# Antibody substitutions at a helical site on a DUF1654 protein

The site on this DUF1654 domain-containing protein from Halomonadaceae posed a mixed chemical problem. Its helices presented aromatic and aliphatic side chains alongside polar groups and charges of both signs. A binder had to cover the nonpolar surface while compensating any polar groups that it cut off from water.

Target sequence: MPNPFSSYYQLSQRIQTAIQGANRRKCRQVHLRPEDGDNIDAWHRIISEIDENENVDITRSDTGWLVSWVPVEA

Starting antibody Fv: VH: QITLKESGPTLVKPTQTLTLTCTFSGFSFNTNTMLISWIRQPPGKALEWLASIWPDDEKVNNPSLKSRLTVTKDTSKNQVVLTMTNMDPVDTATYYCARLDLGFNIGRGFDIWGQGTLVTVSS VL: DIQMTQSPSSLSTSVGDRVTITCRASQDVLSALAWYQQKPGKAPKLLIYAADNLESGVASRFSGSGSGTDFTFTISSLQPEDVATYFCQQQYSAPLTFGQGTKLEIK

Co-folded model of the target and the binder:
Amino acid sequence: MPNPFSSYYQLSQRIQTAIQGANRRKCRQVHLRPEDGDNIDAWHRIISEIDENENVDITRSDTGWLVSWVPVEA
Amino acid sequence: QITLKESGPTLVKPTQTLTLTCTFSGFSFNTNTMLISWIRQPPGKALEWLASIWPDDEKVNNPSLKSRLTVTKDTSKNQVVLTMTNMDPVDTATYYCARLDLGFNIGRGFDIWGQGTLVTVSS
Amino acid sequence: DIQMTQSPSSLSTSVGDRVTITCRASQDVLSALAWYQQKPGKAPKLLIYAADNLESGVASRFSGSGSGTDFTFTISSLQPEDVATYFCQQQYSAPLTFGQGTKLEIK
């Protein structure tokens, strides 16, 4: 069985990197796609946490999730 | 206010089964990045992680304790229960329940701890 | 299993001094490392998470640094209330493991 902590941490860092990259490119969305060997339970946990953010919308797609956000005034 | 509190026997005899209950309040145990764990500390020694349980009932036990550990939950009562079989005097320790929030971005460590309960194992 | 080794095991120093405690992991834990303070008869208190993030409500004299296998915890100016045992803990891989602790005292 995959280690539930390290698989979660590694996936969380990968997702964070993808969102930060989209944000640096001035995009307001990113498509998150599971890869072979990913811990699916970790995916659902992270998606559920992101979906709790009122500034974020998540739409299920054929291959994963489309995560979009409203810019927060800085 | 978020609280955790351990309850159960403070004295058990060798070979008996220990059952401890962690009662929590002030948060909903339904966020899948959040988990409740059992951690023990023998007097004067390092902390030892025993087991963790997620809201979706996924569990992981410290393999050094083999199948001695069972963790269950009853979210309607805000409780997590540890059962540990075949107790031995070396298992004498303060037993804590603690909340671990994995968080989206980073692991946040054990941010909320119960006060702990000393369990003595002796004849 | 990932072993966490702290140095020193104990430390006695003066109020106002800078305190440095190190923690070495036997395997790479990335930044999944926390530091705790524990006073006698009390539960641990989280001070630092993810190697260098200060927990809310914790004094700014506490800080952490490092990644991978080598981590450092610092108290910039020791206060009398900082007398305690300090532990590092990795949360990268089960079994989750703690350092053996560093007992901090004032001269």

All structures and effects on binding described here came from computation, with nothing measured experimentally. The prefixes H: and L: mark the antibody's heavy and light chains, and unprefixed residues belong to the target. Numbering runs sequentially along each chain. Each trial was built on and compared with the best design so far, called the reference.

## Trial 1: E to N at position H:58

With E to N at position H:58, the modelled interface deteriorated sharply. In CDR-H2, the glutamate had formed a salt bridge with R45 while lying near the like-charged D41. Asparagine removed the charge behind both attraction and repulsion, but the variant could not be placed reliably, leaving the cause uncertain.

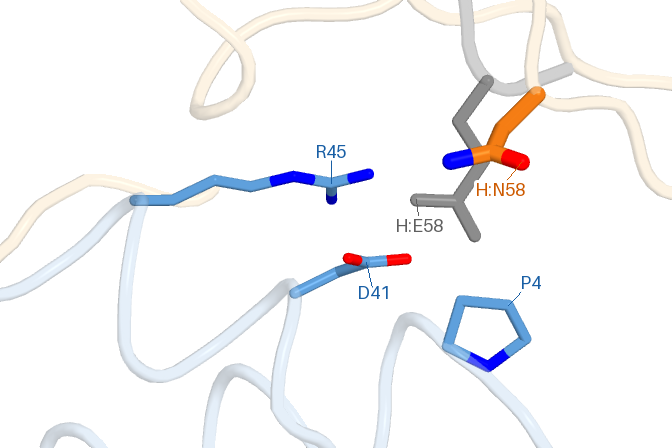
E to N at position H:58 near P4, D41 and R45, with the old side chain gray, the new one orange and target residues blue. Dashes in these pictures mark polar contacts in a single prediction; a bond that most other predictions lack is treated as absent in the text.

## Trial 2: F to R at position H:104

The calculation strongly disfavored F to R at position H:104. This CDR-H3 phenylalanine had rested against I15, Q16, I19, I46 and I50, with its backbone hydrogen-bonded to S12. No dependable arrangement emerged for arginine. A charged group was probably a poor match for a patch so rich in isoleucine.

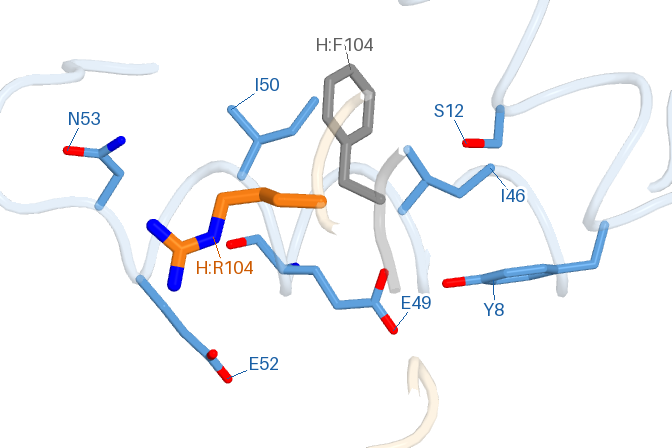
F to R at position H:104, shown with Y8, S12, I46, E49 and I50.

## Trial 3: T to K at position H:31

T to K at position H:31 improved the modelled interface and was carried forward. Threonine at this CDR-H1 position had made no persistent contact with the target, whereas lysine formed a salt bridge with E49. Its length and positive charge apparently put an idle position to use.

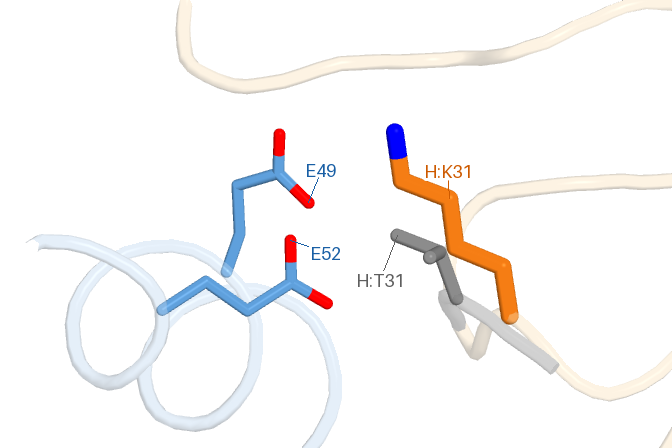
T to K at position H:31, shown with E49 and E52.

## Trial 4: V to L at position H:60

The modelled interaction got weaker with V to L at position H:60, so valine stayed. Both side chains lay against P4 and F5 from CDR-H2, and the contacts alone did not explain the difference. The longer leucine may have fitted the available space less comfortably.

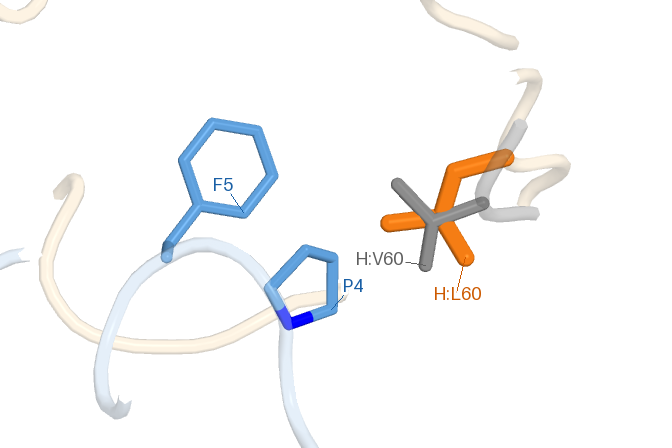
V to L at position H:60, shown with P4 and F5.

## Trial 5: N to A at position H:32

N to A at position H:32 was favored by the calculation and entered the reference. In CDR-H1, asparagine had touched R45 and S48 and hydrogen-bonded to S48. Alanine kept the packing and the backbone hydrogen bond to R45 but gave up S48, and L:Q91 lost its packing against Y9.

These losses did not account for the gain. Possibly the S48 bond had not repaid the cost of stripping water from the asparagine amide.

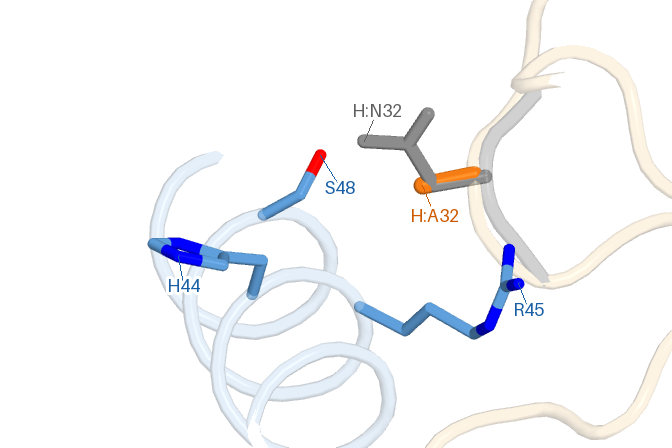
N to A at position H:32, shown with H44, R45 and S48.

## Trial 6: N to T at position H:105

After N to T at position H:105, the modelled interface was essentially unchanged, and the reference kept asparagine. Threonine preserved this CDR-H3 position's packing against Q16 but not its hydrogen bond to that residue. A bond between L:Q91 and Y9 also disappeared. Such bonds may have offered little net benefit, since water competes for the same partners.

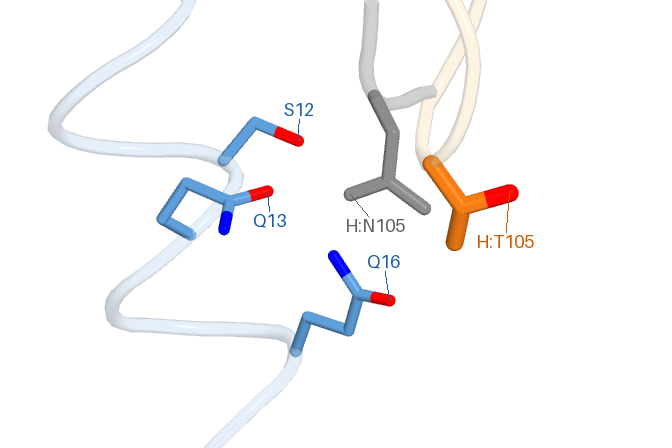
N to T at position H:105, shown with S12, Q13 and Q16.

## Trial 7: T to Y at position H:33

T to Y at position H:33 made the modelled interaction much weaker. The CDR-H1 threonine had nestled against Y8, R45 and E49. Tyrosine kept E49 and both touched and hydrogen-bonded to E52, but lost Y8 and R45.

The changes spread. H:F104 gained contact with E49, H:L100 met F5, and H:D56 no longer lay near D41, while the H:K31 salt bridge and the packing of H:L102 against Y9 vanished. The bulky ring probably forced a rearrangement that cost more than it returned.

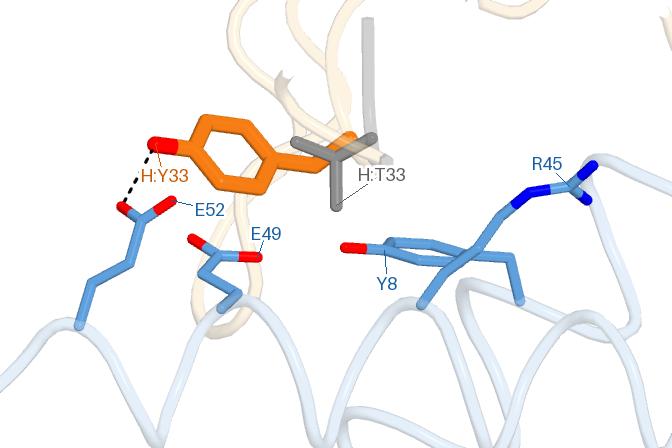
T to Y at position H:33, shown with Y8, R45, E49 and E52.

## Trial 8: L to I at position H:102

The modelled interface deteriorated with L to I at position H:102. From CDR-H3, leucine had reached the aromatic residues F5, Y8 and Y9. Isoleucine retained F5 and Y8 but missed Y9, and H:K31 lost its salt bridge to E49. Because these side chains are similarly hydrophobic isomers, the placement of the branch likely mattered.

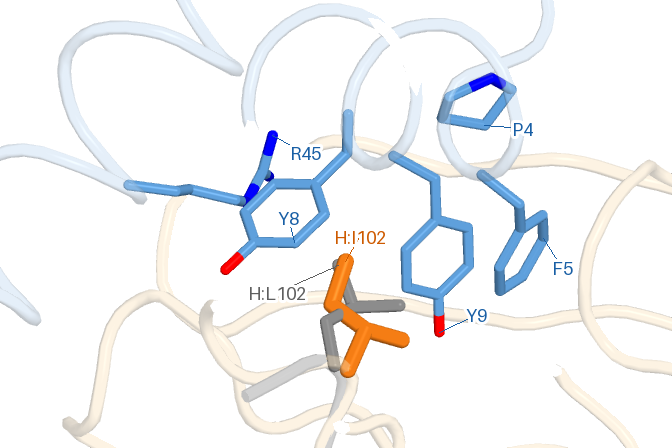
L to I at position H:102, shown with P4, F5, Y8, Y9 and R45.

## Trial 9: Y to N at position L:92

Y to N at position L:92 was heavily disfavored by the calculation. This CDR-L3 tyrosine had packed against S6 and Y9 and hydrogen-bonded to Q10. With asparagine, only the bond between its main chain and that of S6 survived. The small amide evidently offered neither the ring's broad surface nor its reach.

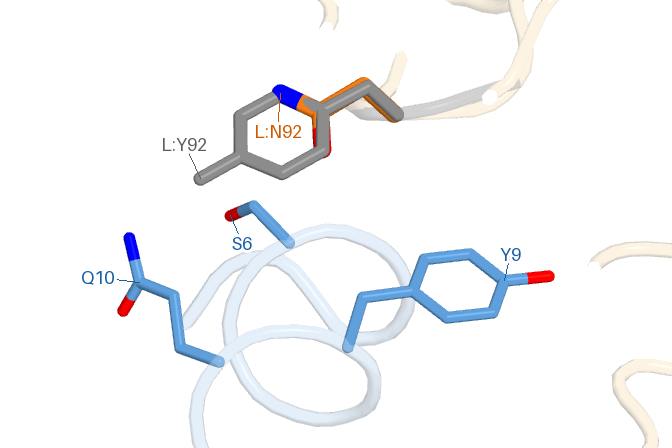
Y to N at position L:92, shown with S6, Y9 and Q10.

## Trial 10: L to D at position H:102

With L to D at position H:102, the modelled interaction became far weaker. Leucine had lain against F5, Y8 and Y9, whereas the aspartate variant yielded no trustworthy geometry. Burying a carboxylate among those rings would be expected to cost much more than the change of shape introduced by isoleucine.

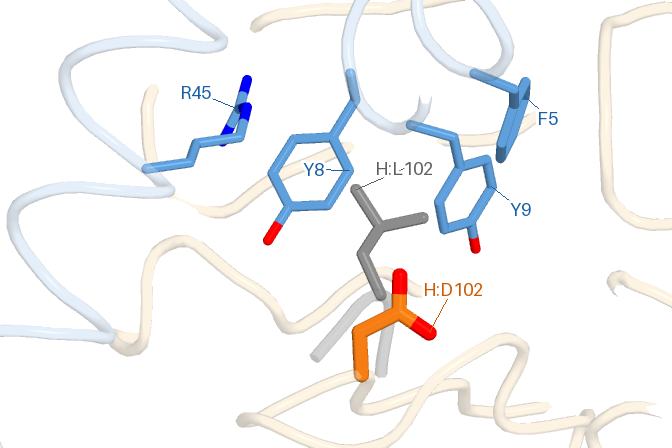
L to D at position H:102, overlaid on the reference's pose with F5, Y8, Y9 and R45.

## Trial 11: L to D at position L:96

L to D at position L:96 caused a large deterioration of the modelled interface. The CDR-L3 leucine had helped cover F5, and the variant's position on the target was uncertain. Aspartate presumably replaced nonpolar packing with a charge that the phenyl ring could not satisfy.

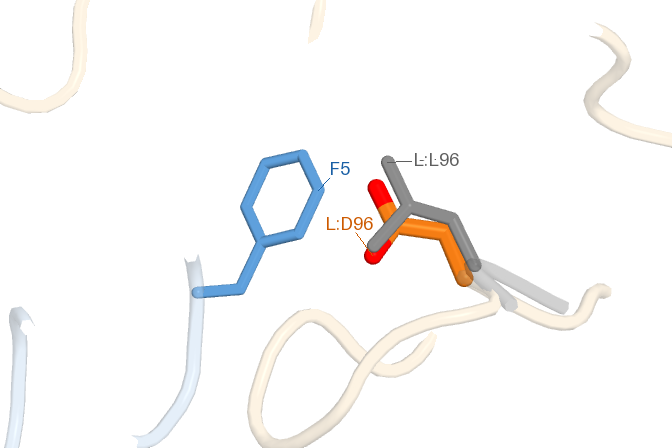
L to D at position L:96, overlaid on the reference's pose with F5.

## Trial 12: G to Q at position H:103

The calculation disfavored G to Q at position H:103. The backbone hydrogen bond from this CDR-H3 position to Y8 persisted, and glutamine added no contact of its own. Elsewhere, L:A32 came against Y9 and the salt bridge between H:K31 and E49 was lost. Making room for a side chain may have disturbed the neighboring loops.

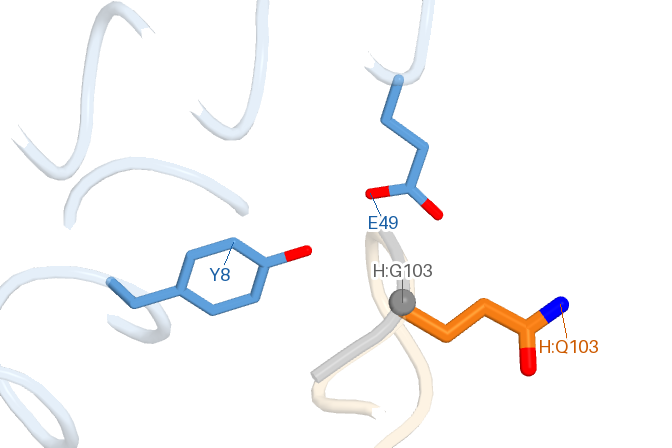
G to Q at position H:103, shown with Y8 and E49.

## Trial 13: Y to T at position L:92

Y to T at position L:92 weakened the modelled interaction. Threonine kept the main-chain bond to S6 but lost tyrosine's packing against S6 and Y9 and its bond to Q10. H:V60 also parted from F5. The penalty was milder than with asparagine, a difference the contacts left unexplained, but both results suggested that the tyrosine side chain mattered.

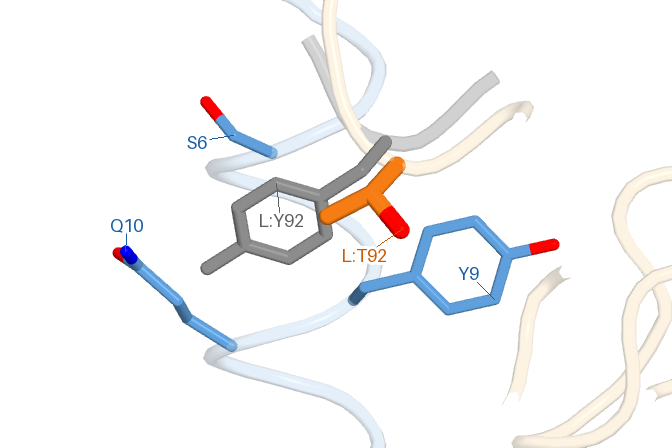
Y to T at position L:92, shown with S6, Y9 and Q10.

## Trial 14: E to S at position H:58

The modelled interaction got stronger with E to S at position H:58, which joined the reference. Serine replaced the salt bridge to R45 with a hydrogen bond and ended the close approach to D41, plausibly relieving repulsion while keeping R45 engaged.

Charge removal alone could not explain this, because neutral asparagine had fared much worse, albeit in an earlier reference. Serine's small size and hydroxyl geometry may have made the difference.

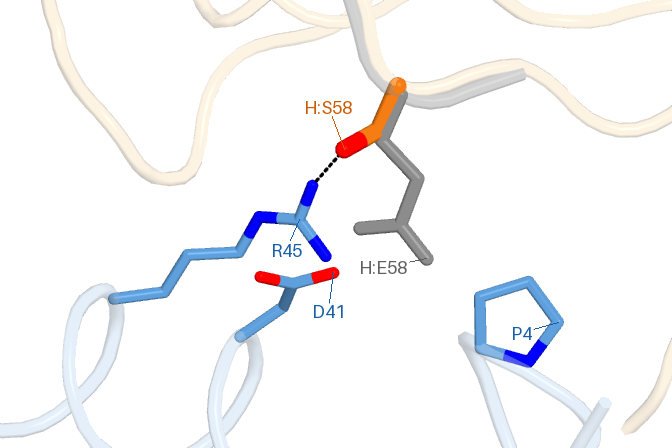
E to S at position H:58, shown with P4, D41 and R45.

## Trial 15: G to P at position H:107

G to P at position H:107 improved the modelled interface and was retained. Glycine's backbone hydrogen bond to Y9 gave way to proline packing against that residue. H:L102 gained a backbone bond to Y9, while H:V60 lost contact with F5. Proline probably supplied useful nonpolar surface, and its ring may also have stiffened CDR-H3.

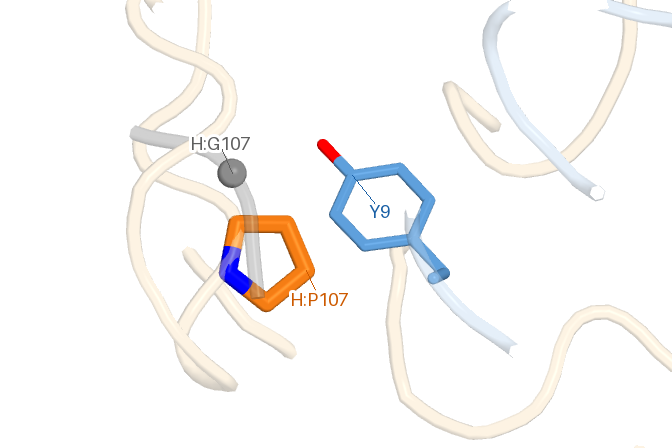
G to P at position H:107, shown with Y9.

## The resulting design

The best design combined T to K at position H:31, N to A at position H:32, E to S at position H:58 and G to P at position H:107. The calculation strongly favored it over the start, and its interface was predicted with confidence.

Final sequence: VH: QITLKESGPTLVKPTQTLTLTCTFSGFSFNKATMLISWIRQPPGKALEWLASIWPDDSKVNNPSLKSRLTVTKDTSKNQVVLTMTNMDPVDTATYYCARLDLGFNIPRGFDIWGQGTLVTVSS VL: DIQMTQSPSSLSTSVGDRVTITCRASQDVLSALAWYQQKPGKAPKLLIYAADNLESGVASRFSGSGSGTDFTFTISSLQPEDVATYFCQQQYSAPLTFGQGTKLEIK

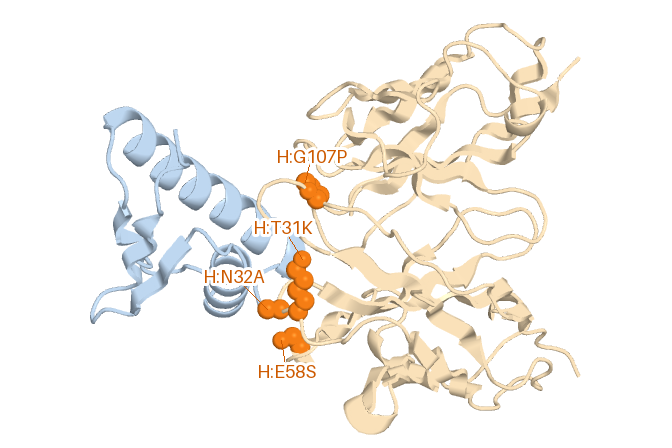
The whole final complex, with the target pale blue, the binder pale orange and side chains that differ from the start as orange spheres.

## What this target wanted from a binder

The predictions favored well-fitted nonpolar side chains at the core: phenylalanine at H:104 for the isoleucine-rich patch, leucine at H:102 for F5, Y8 and Y9, and leucine at L:96 for F5. Around Y9, they preferred tyrosine at L:92 and proline at H:107.

Near the charged residues, they favored lysine at H:31 opposite E49, and serine at H:58 bonded to R45 alongside the salt bridge from H:D56, a position never varied. Compact residues were preferred at H:32, H:33, H:60 and H:103.

The calculations argued against charges on the hydrophobic patches, extra bulk at those compact positions, small polar replacements for L:Y92 and asparagine at H:58.